User: What is the target?

Reply: It is a ComK family protein, or possibly one domain of it, from an Acholeplasmataceae bacterium.

User: I have its sequence and a 63-residue minibinder to start from.

Target: MIKYIINTPYGSKIIKQGEIVESKLNNLSIIKRLCLQNLFTYEGYLKAVTKIFNVKHNIPVYINKDNLFIPIKRVREYDNIWINYQTVLTFYETNSKTTIVFNDYEKIIINLKYNLFNRRVELLNRIVKYQKTSKNTPFLNLKP

Starting binder: MLRLKRSEKEYEEQFREIMREIREEMRKNVNNKPRRKQLEKAARILEEEFKKFEKEFKKEEKQ

Computed backbone of the complex, before any changes:
Amino acid sequence: MIKYIINTPYGSKIIKQGEIVESKLNNLSIIKRLCLQNLFTYEGYLKAVTKIFNVKHNIPVYINKDNLFIPIKRVREYDNIWINYQTVLTFYETNSKTTIVFNDYEKIIINLKYNLFNRRVELLNRIVKYQKTSKNTPFLNLKP
Amino acid sequence: MLRLKRSEKEYEEQFREIMREIREEMRKNVNNKPRRKQLEKAARILEEEFKKFEKEFKKEEKQ
């Protein structure tokens, strides 16, 4: 399961539990590919979420039960990181930044204030709940 | 799972470092009850997960 995806000069690194996968695609392109593999487009998803939740930037992406990605910066920024919230054990504030602890006890510090990251987690939870109750997109329905 | 790639000592050191940081943040926020409650929850989650790790590691040593 993916933990987080960082950009590199030659593409991206996909950080998994005990494994690093290198890709020629940048981290946003990885997210877009995952969306397509789940039979929807990233752009269509953003348009819907923007309209429904009245949000504009840094939108979390709910792909499936194993892939719930939160960006820490604007998605086109080189130094953006996509955090898979499904692999997050806990997070807490450290010195105006956020420490994220993954289920394998890896710890990273992201350059995002705790309150901002937490608001994105809350938005992600609202998106998941909306999809579960709406049933207007069958391939996005949650399974218990 | 990934515990086979790291020693028990490495996992224990990571757990203790994280717990030390959480306790230090609690002290910095002594007058911020909501923040302290969040940190206490994080500490409890980490302790519970570490207990599961200890059980799994002990099984592996017996084999």

Which site are we looking at?

Reply: It spans the target's strand from Leu89 to Thr94, the stretch from Asn95 to Lys107, and nearby Gln17 and Tyr114. All structures and binding effects here come from computation, and none has been tested by experiment. Every mutation is in the binder, and each step is compared with the running best.

User: What does Ile45→Glu do, in the binder's second helix?

Reply: The starting design has no reliable placement on the target, so Ile45 has no assignable partner. The mutation is predicted to be neutral. The placement stays uncertain, and the starting design remains the running best.

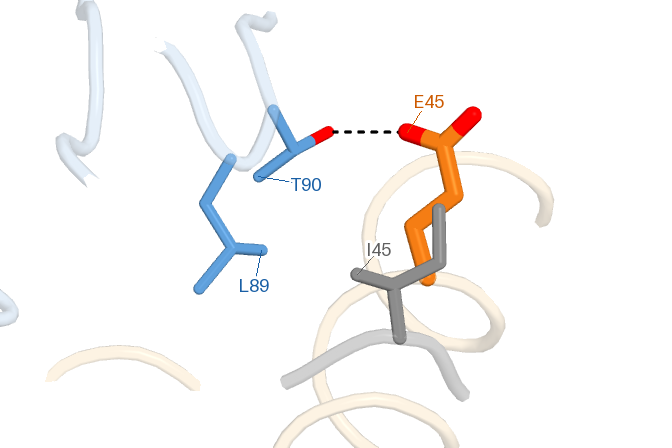
Ile45→Glu near target Leu89 and Thr90, with the old side chain gray, the new one orange and target residues blue. The close-ups each come from a single predicted structure, whose polar contacts are dashed; the description keeps to bonds found in a majority of the models.

User: And Leu46→Phe, next door?

Reply: Leu46 likewise has no known contacts. The variant ranks lower and is dropped. It also lacks a dependable pose, so contacts cannot explain the decline.

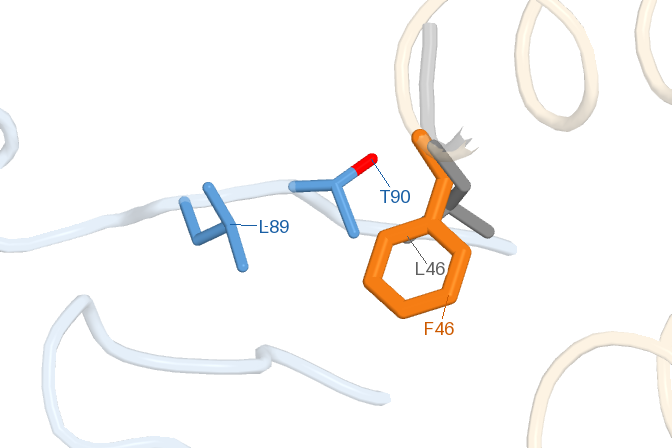
Leu46→Phe near target Leu89 and Thr90, with the old binder laid onto the new pose.

User: What about Gln38→Val/Ala42→Thr/Phe50→Tyr?

Reply: All three lie in the second helix, with no established partners. The calculation disfavors the set, and it is discarded. The binding mode is still unresolved, and no single mutation can be blamed.

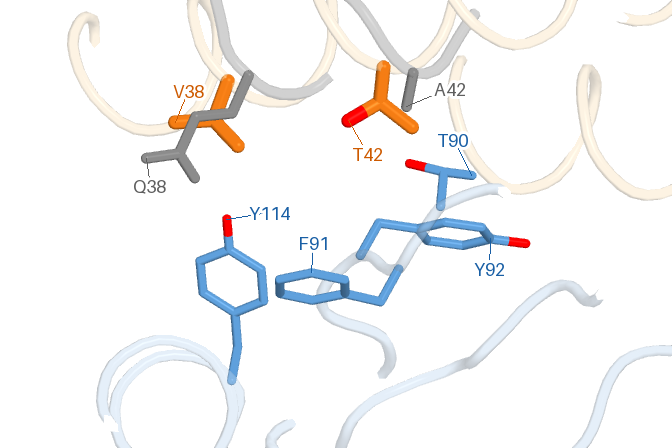
Ala42→Thr and Gln38→Val with target Thr90, Phe91, Tyr92 and Tyr114.

User: How does Glu21→Asp/Glu25→Gln/Gln38→Arg fare?

Reply: Glu21 and Glu25 are in the first helix and Gln38 in the second, all without defined contacts. The set is predicted to strengthen binding and becomes the running best.

A credible pose now appears. Asp21 rests against the target's Tyr92, hydrogen-bonds to it and forms a salt bridge with Lys107. Gln25 lies against target Thr94, while Arg38 pairs with target Glu93 and leans on Tyr114. Removing a negative charge and adding a positive one may suit the area around Glu93, though the credit belongs to the whole set.

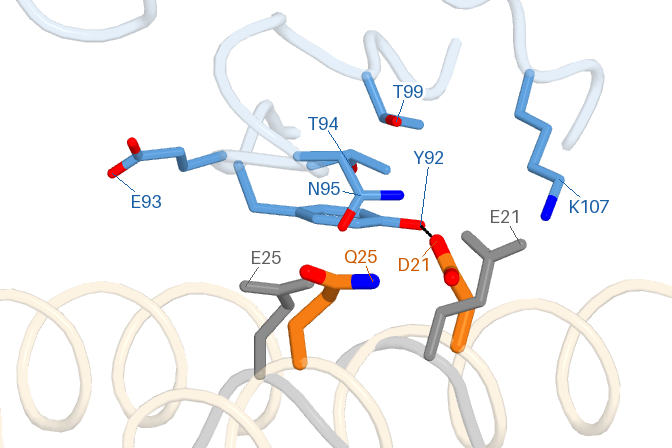
Glu21→Asp and Glu25→Gln with target Tyr92, Glu93, Thr94, Asn95, Thr99 and Lys107.

User: What happens with Gln14→Leu?

Reply: Gln14, in the first helix, sits against the target's Tyr105. The variant is a better predicted binder, so Leu14 is kept. It meets the same ring, probably offering more nonpolar surface than glutamine does. Binder Lys5 also gains a contact with target Gly18.

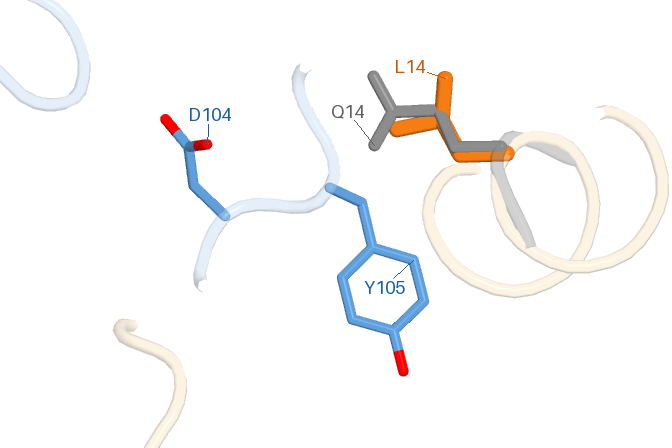
Gln14→Leu beside target Asp104 and Tyr105.

User: And Phe50→Pro?

Reply: Phe50 touches target Tyr105 from the second helix. This mutation is predicted to be deleterious and is rejected. Proline only grazes the ring, binder Arg6 loses its hydrogen bond to the target's Asp104 backbone, and the Lys5 contact goes. Proline lacks a backbone amide hydrogen, so it may also distort the helix.

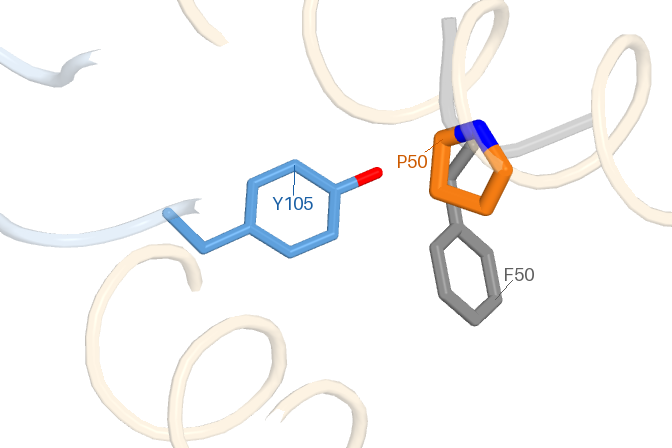
Phe50→Pro beside target Tyr105.

User: What does Gln25→Ser do?

Reply: Gln25 lies on the target's Thr94 and hydrogen-bonds to the backbone of Asn95. Serine is predicted to weaken binding, so glutamine stays. Ser25 merely brushes target Glu93, and binder Asp21 loses its hydrogen bond to target Tyr92. Serine is probably too short to span the gap.

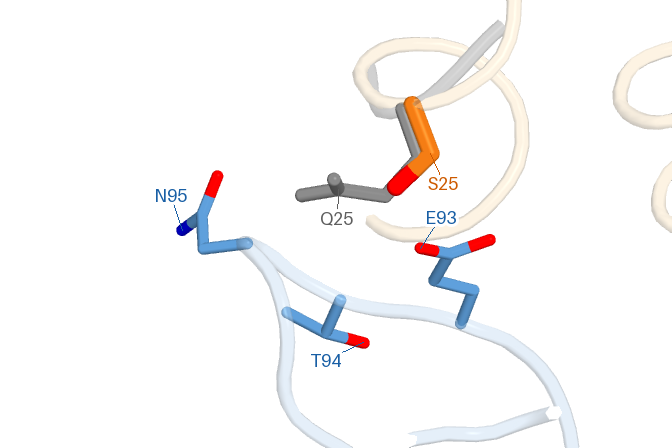
Gln25→Ser with target Glu93, Thr94 and Asn95.

User: How about Leu14→Phe?

Reply: Leu14 rests on target Tyr105. The two designs rank about equally, and leucine is retained. Phenylalanine additionally reaches the target's Val101, Glu106 and Lys107, and new hydrogen bonds form elsewhere. However, binder Ile18 leaves target Tyr105 and binder Leu46 leaves target Leu89, among other shifts, so gains and losses may cancel.

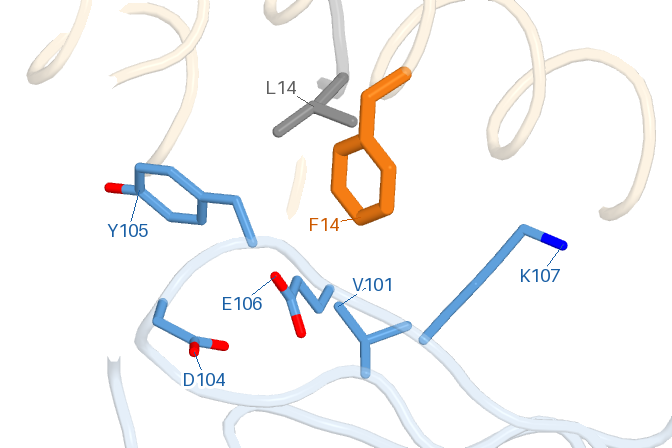
Leu14→Phe with target Val101, Asp104, Tyr105, Glu106 and Lys107.

User: And Leu39→Arg?

Reply: Leu39, in the second helix, lies against the target's Tyr92. The variant ranks lower and is set aside. Arginine turns to target Glu93 and hydrogen-bonds to its backbone, while binder Asp21 also stops resting on Tyr92. The new polar contact apparently does not repay the lost cover on that ring.

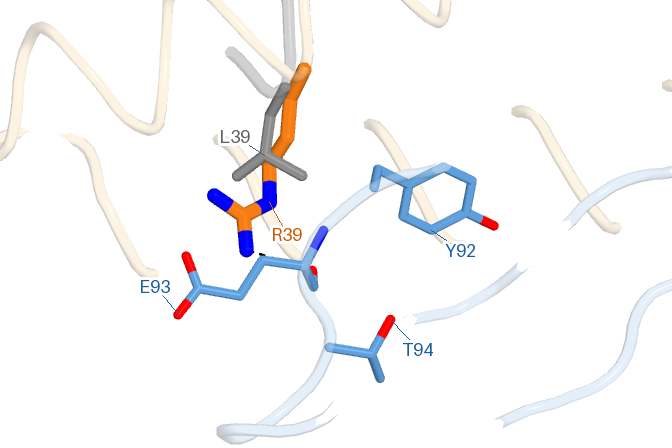
Leu39→Arg with target Tyr92, Glu93 and Thr94.

User: What comes of Leu2→Lys/Lys28→Ser/Ala42→Trp?

Reply: Leu2, in the binder's opening loop, touches target Asn103, Asp104 and Tyr105. Lys28 hydrogen-bonds to target Asn95, and Ala42 sits against target Tyr92. The calculation strongly disfavors the combination, which is dropped. No trustworthy pose remains. Tryptophan may crowd a space that fits alanine, but the other mutations could matter as much.

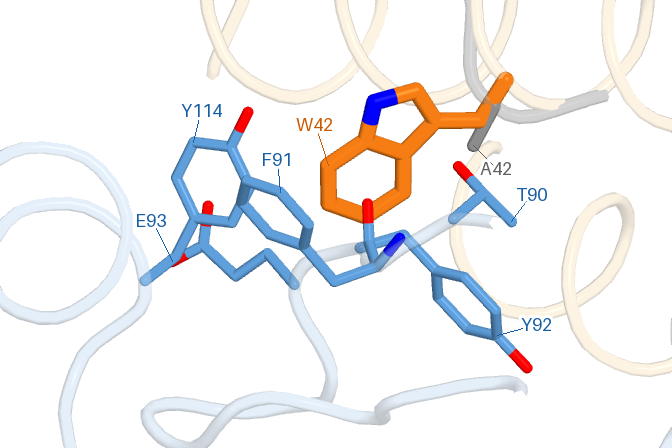
Ala42→Trp laid onto the earlier pose, with target Thr90, Phe91, Tyr92, Glu93 and Tyr114.

User: What about Glu49→Ser?

Reply: Glu49, in the second helix, touches the target's Leu89. The mutation is predicted to strengthen binding greatly, giving a new running best. Serine keeps that contact and also meets target Tyr105, hydrogen-bonding to it. Binder Leu46 shifts from Leu89 to Tyr105, and binder Phe53 joins it there, though a couple of peripheral contacts disappear. A small, uncharged side chain likely lets the helix close around the tyrosine.

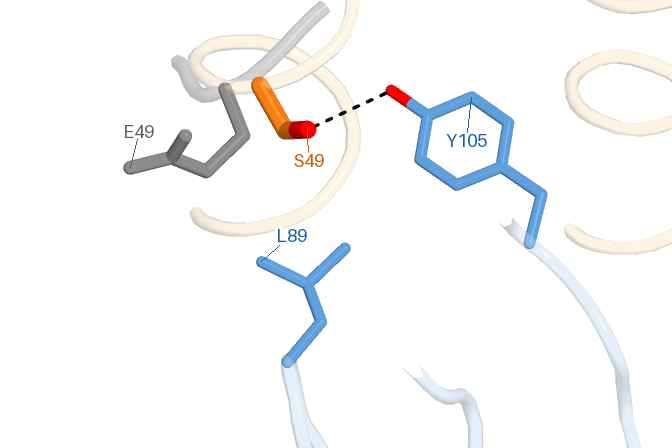
Glu49→Ser with target Leu89 and Tyr105.

User: And Ile45→Trp?

Reply: Ile45 now covers target Leu89 and Thr90. The variant is a poorer predicted binder, so isoleucine stays. Tryptophan touches Leu89 and hydrogen-bonds to its backbone, but binder Leu46 swings from target Tyr105 to Leu89 and Thr90. Binder Ser49 loses its hydrogen bond, and Ala42 parts from target Tyr92. The bulky ring seems to displace the helix.

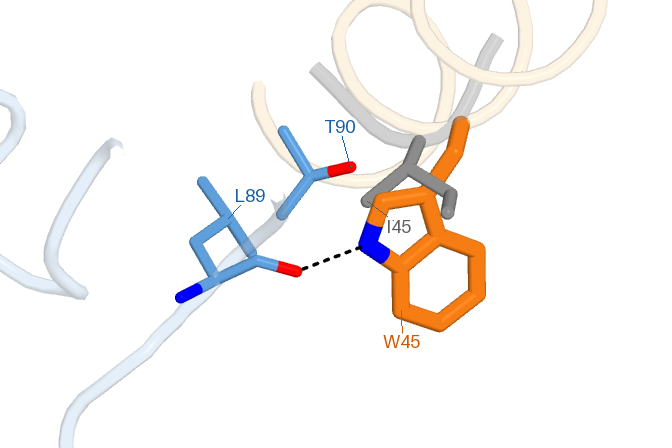
Ile45→Trp with target Leu89 and Thr90.

User: How does Arg6→Ala/Gln25→Arg/Arg38→Tyr do?

Reply: Arg6, in the opening loop, hydrogen-bonds to the target's Asp104 backbone. Gln25 touches target Thr94, and Arg38 contacts target Tyr114 and forms a salt bridge with Glu93. The set ranks far lower and is discarded. Its placement becomes uncertain, perhaps because polar anchors go at both ends of the interface.

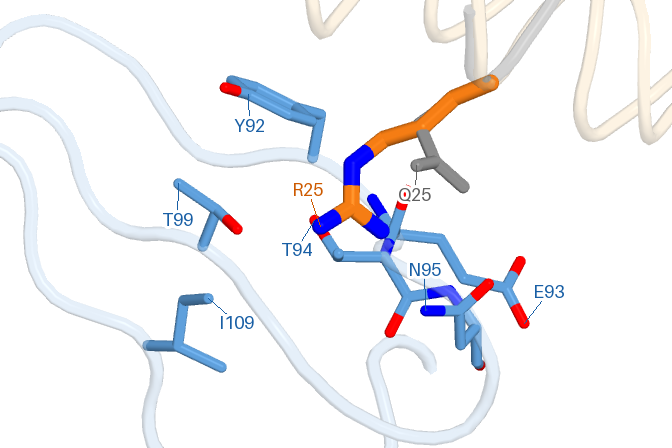
Gln25→Arg laid onto the earlier pose, with target Tyr92, Glu93, Thr94, Asn95, Thr99 and Ile109.

User: What does Ile18→Val do?

Reply: Ile18, in the first helix, touches target Val101 and Tyr105. Predicted binding is essentially unchanged, and the running best stands. Valine keeps Val101 and trades Tyr105 for Lys107. Binder Arg6 gains a salt bridge with target Glu106 and binder Tyr11 a hydrogen bond to target Gln17, while Lys28 loses its own to target Asn95. These shifts may offset each other.

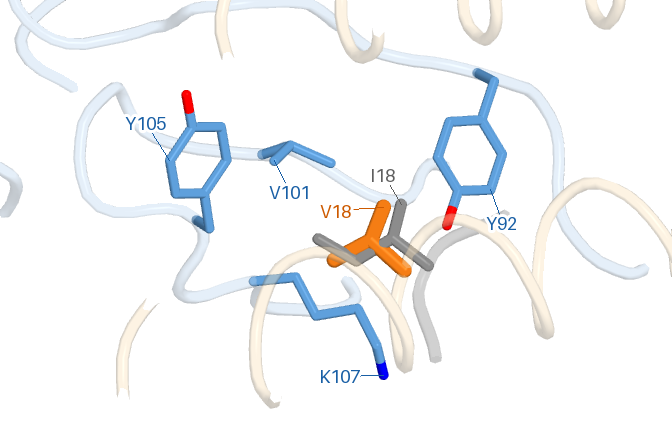
Ile18→Val with target Tyr92, Val101, Tyr105 and Lys107.

User: And Arg6→Ser/Ile18→Ala/Ala42→Leu?

Reply: Arg6 bonds to the target's Asp104 backbone, Ile18 meets its Val101 and Tyr105, and Ala42 meets its Tyr92. Together the mutations are predicted to be highly deleterious, and none is kept. The model no longer settles on a pose. A lost hydrogen bond, a cavity at 18 or crowding at 42 could each contribute.

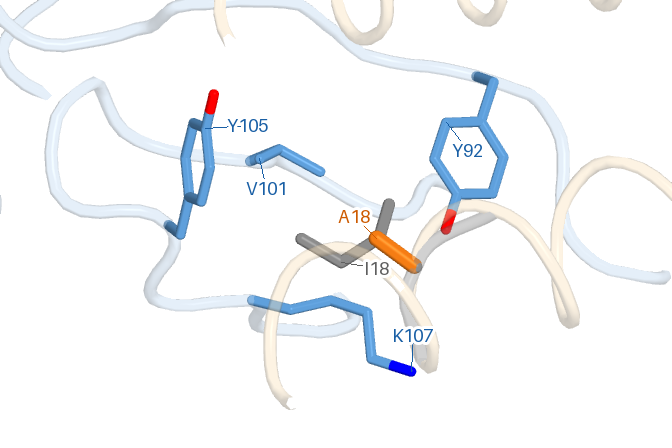
Ile18→Ala laid onto the earlier pose, with target Tyr92, Val101, Tyr105 and Lys107.

User: What about Asp21→Trp/Arg35→Tyr/Ile45→Val?

Reply: Asp21 hydrogen-bonds to target Tyr92, Arg35 in the second helix forms a salt bridge with target Glu93, and Ile45 covers target Leu89 and Thr90. This variant is a much poorer predicted binder and is dropped. It cannot be placed reliably. Swapping charged partners for large aromatics is a plausible cause, though no mutation is isolated.

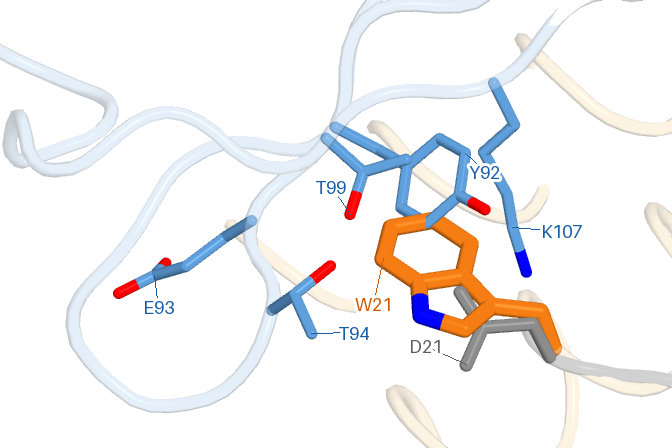
Asp21→Trp laid onto the earlier pose, with target Tyr92, Glu93, Thr94, Thr99 and Lys107.

User: How does Leu14→Arg compare?

Reply: Leu14 still lies against target Tyr105. The calculation has no clear preference, so leucine remains. Arginine keeps the ring contact, probably through its long carbon stem, and hydrogen-bonds to the target's Asp104 backbone. Binder Phe15 and Phe53 leave Tyr105 while Phe50 settles against it, which may even out the exchange.

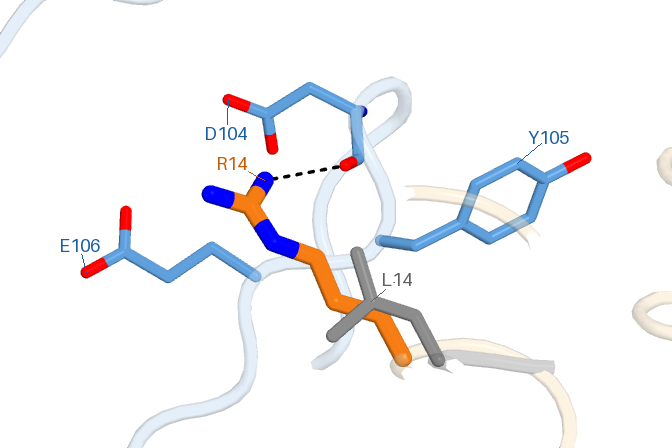
Leu14→Arg with target Asp104, Tyr105 and Glu106.

User: And Arg6→Glu/Leu46→Glu/Phe53→Tyr?

Reply: Arg6 bonds to the target's Asp104 backbone, while Leu46 and Phe53 flank its Tyr105. The set is predicted to weaken binding sharply and is rejected. No dependable pose emerges. Glu6 could repel Asp104, and Glu46 could bury a charge beside the ring, but their effects cannot be separated.

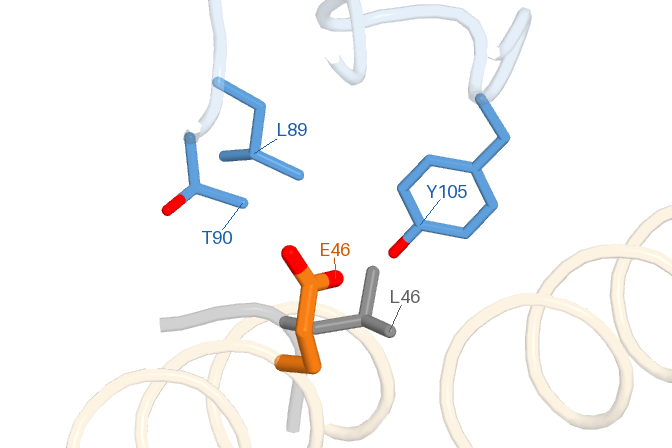
Leu46→Glu laid onto the earlier pose, with target Leu89, Thr90 and Tyr105.

User: What does Glu17→Ser do?

Reply: Glu17, in the first helix, only skims the target's Lys107. The mutation is predicted to be neutral and is not carried forward. Serine makes similarly slight contact, suggesting that this position contributes little.

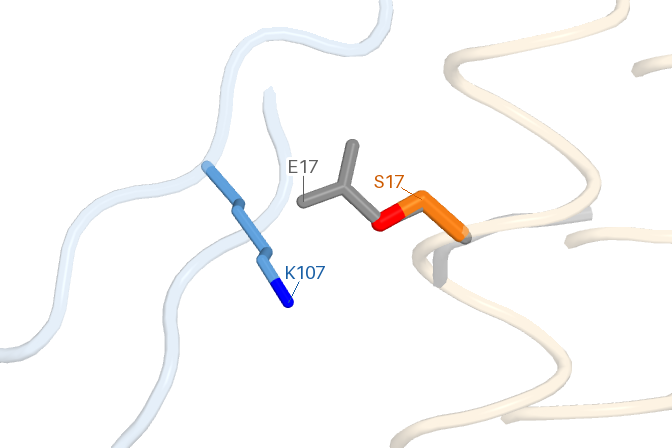
Glu17→Ser beside target Lys107.

User: Which design is best overall?

Reply: The one carrying Gln14→Leu/Glu21→Asp/Glu25→Gln/Gln38→Arg/Glu49→Ser. It ranks far higher than the start, and its interface is predicted with confidence.

Final binder: MLRLKRSEKEYEELFREIMRDIREQMRKNVNNKPRRKRLEKAARILEESFKKFEKEFKKEEKQ

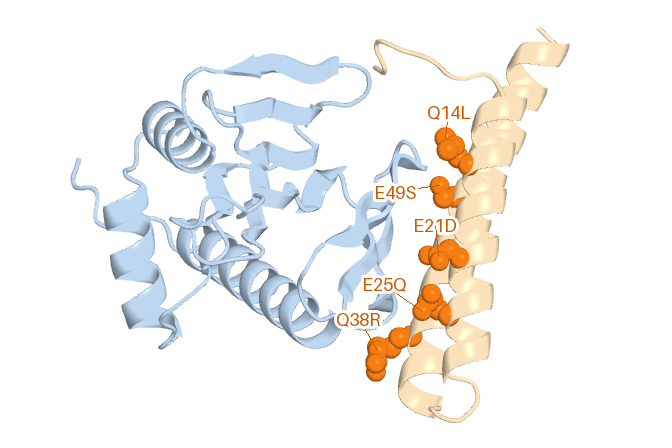
The whole final complex, with the target pale blue, the binder pale orange and side chains that differ from the start as orange spheres.

User: So what does this target want from a binder?

Reply: The predictions favor enclosing two target tyrosines. Around Tyr105, the binder supplies Tyr11, Leu14, Phe15, Ile18, Leu46 and Phe53, with hydrogen bonds from the small Ser49 and the backbone of Phe50. Position 14 also accepts phenylalanine or arginine, and 18 accepts valine. Around Tyr92, the favored arrangement has nonpolar Ile22 and Leu39, a small Ala42 and a hydrogen-bonding Asp21. Binder Ile45 covers target Leu89 and Thr90.

At the edges, the models favor binder Arg35 and Arg38 facing target Glu93, Gln25 reaching target Thr94, and Arg6 bonding to the target's Asp104 backbone. The support for these arginines, Asp21 and Ala42 comes from contacts and combined mutations, so their individual importance is less certain.

The calculation disfavors proline at 50, tryptophan at 45, arginine at 39, serine at 25 and glutamate at 49. An added hydrogen bond tends not to pay when it costs the close fit around either tyrosine.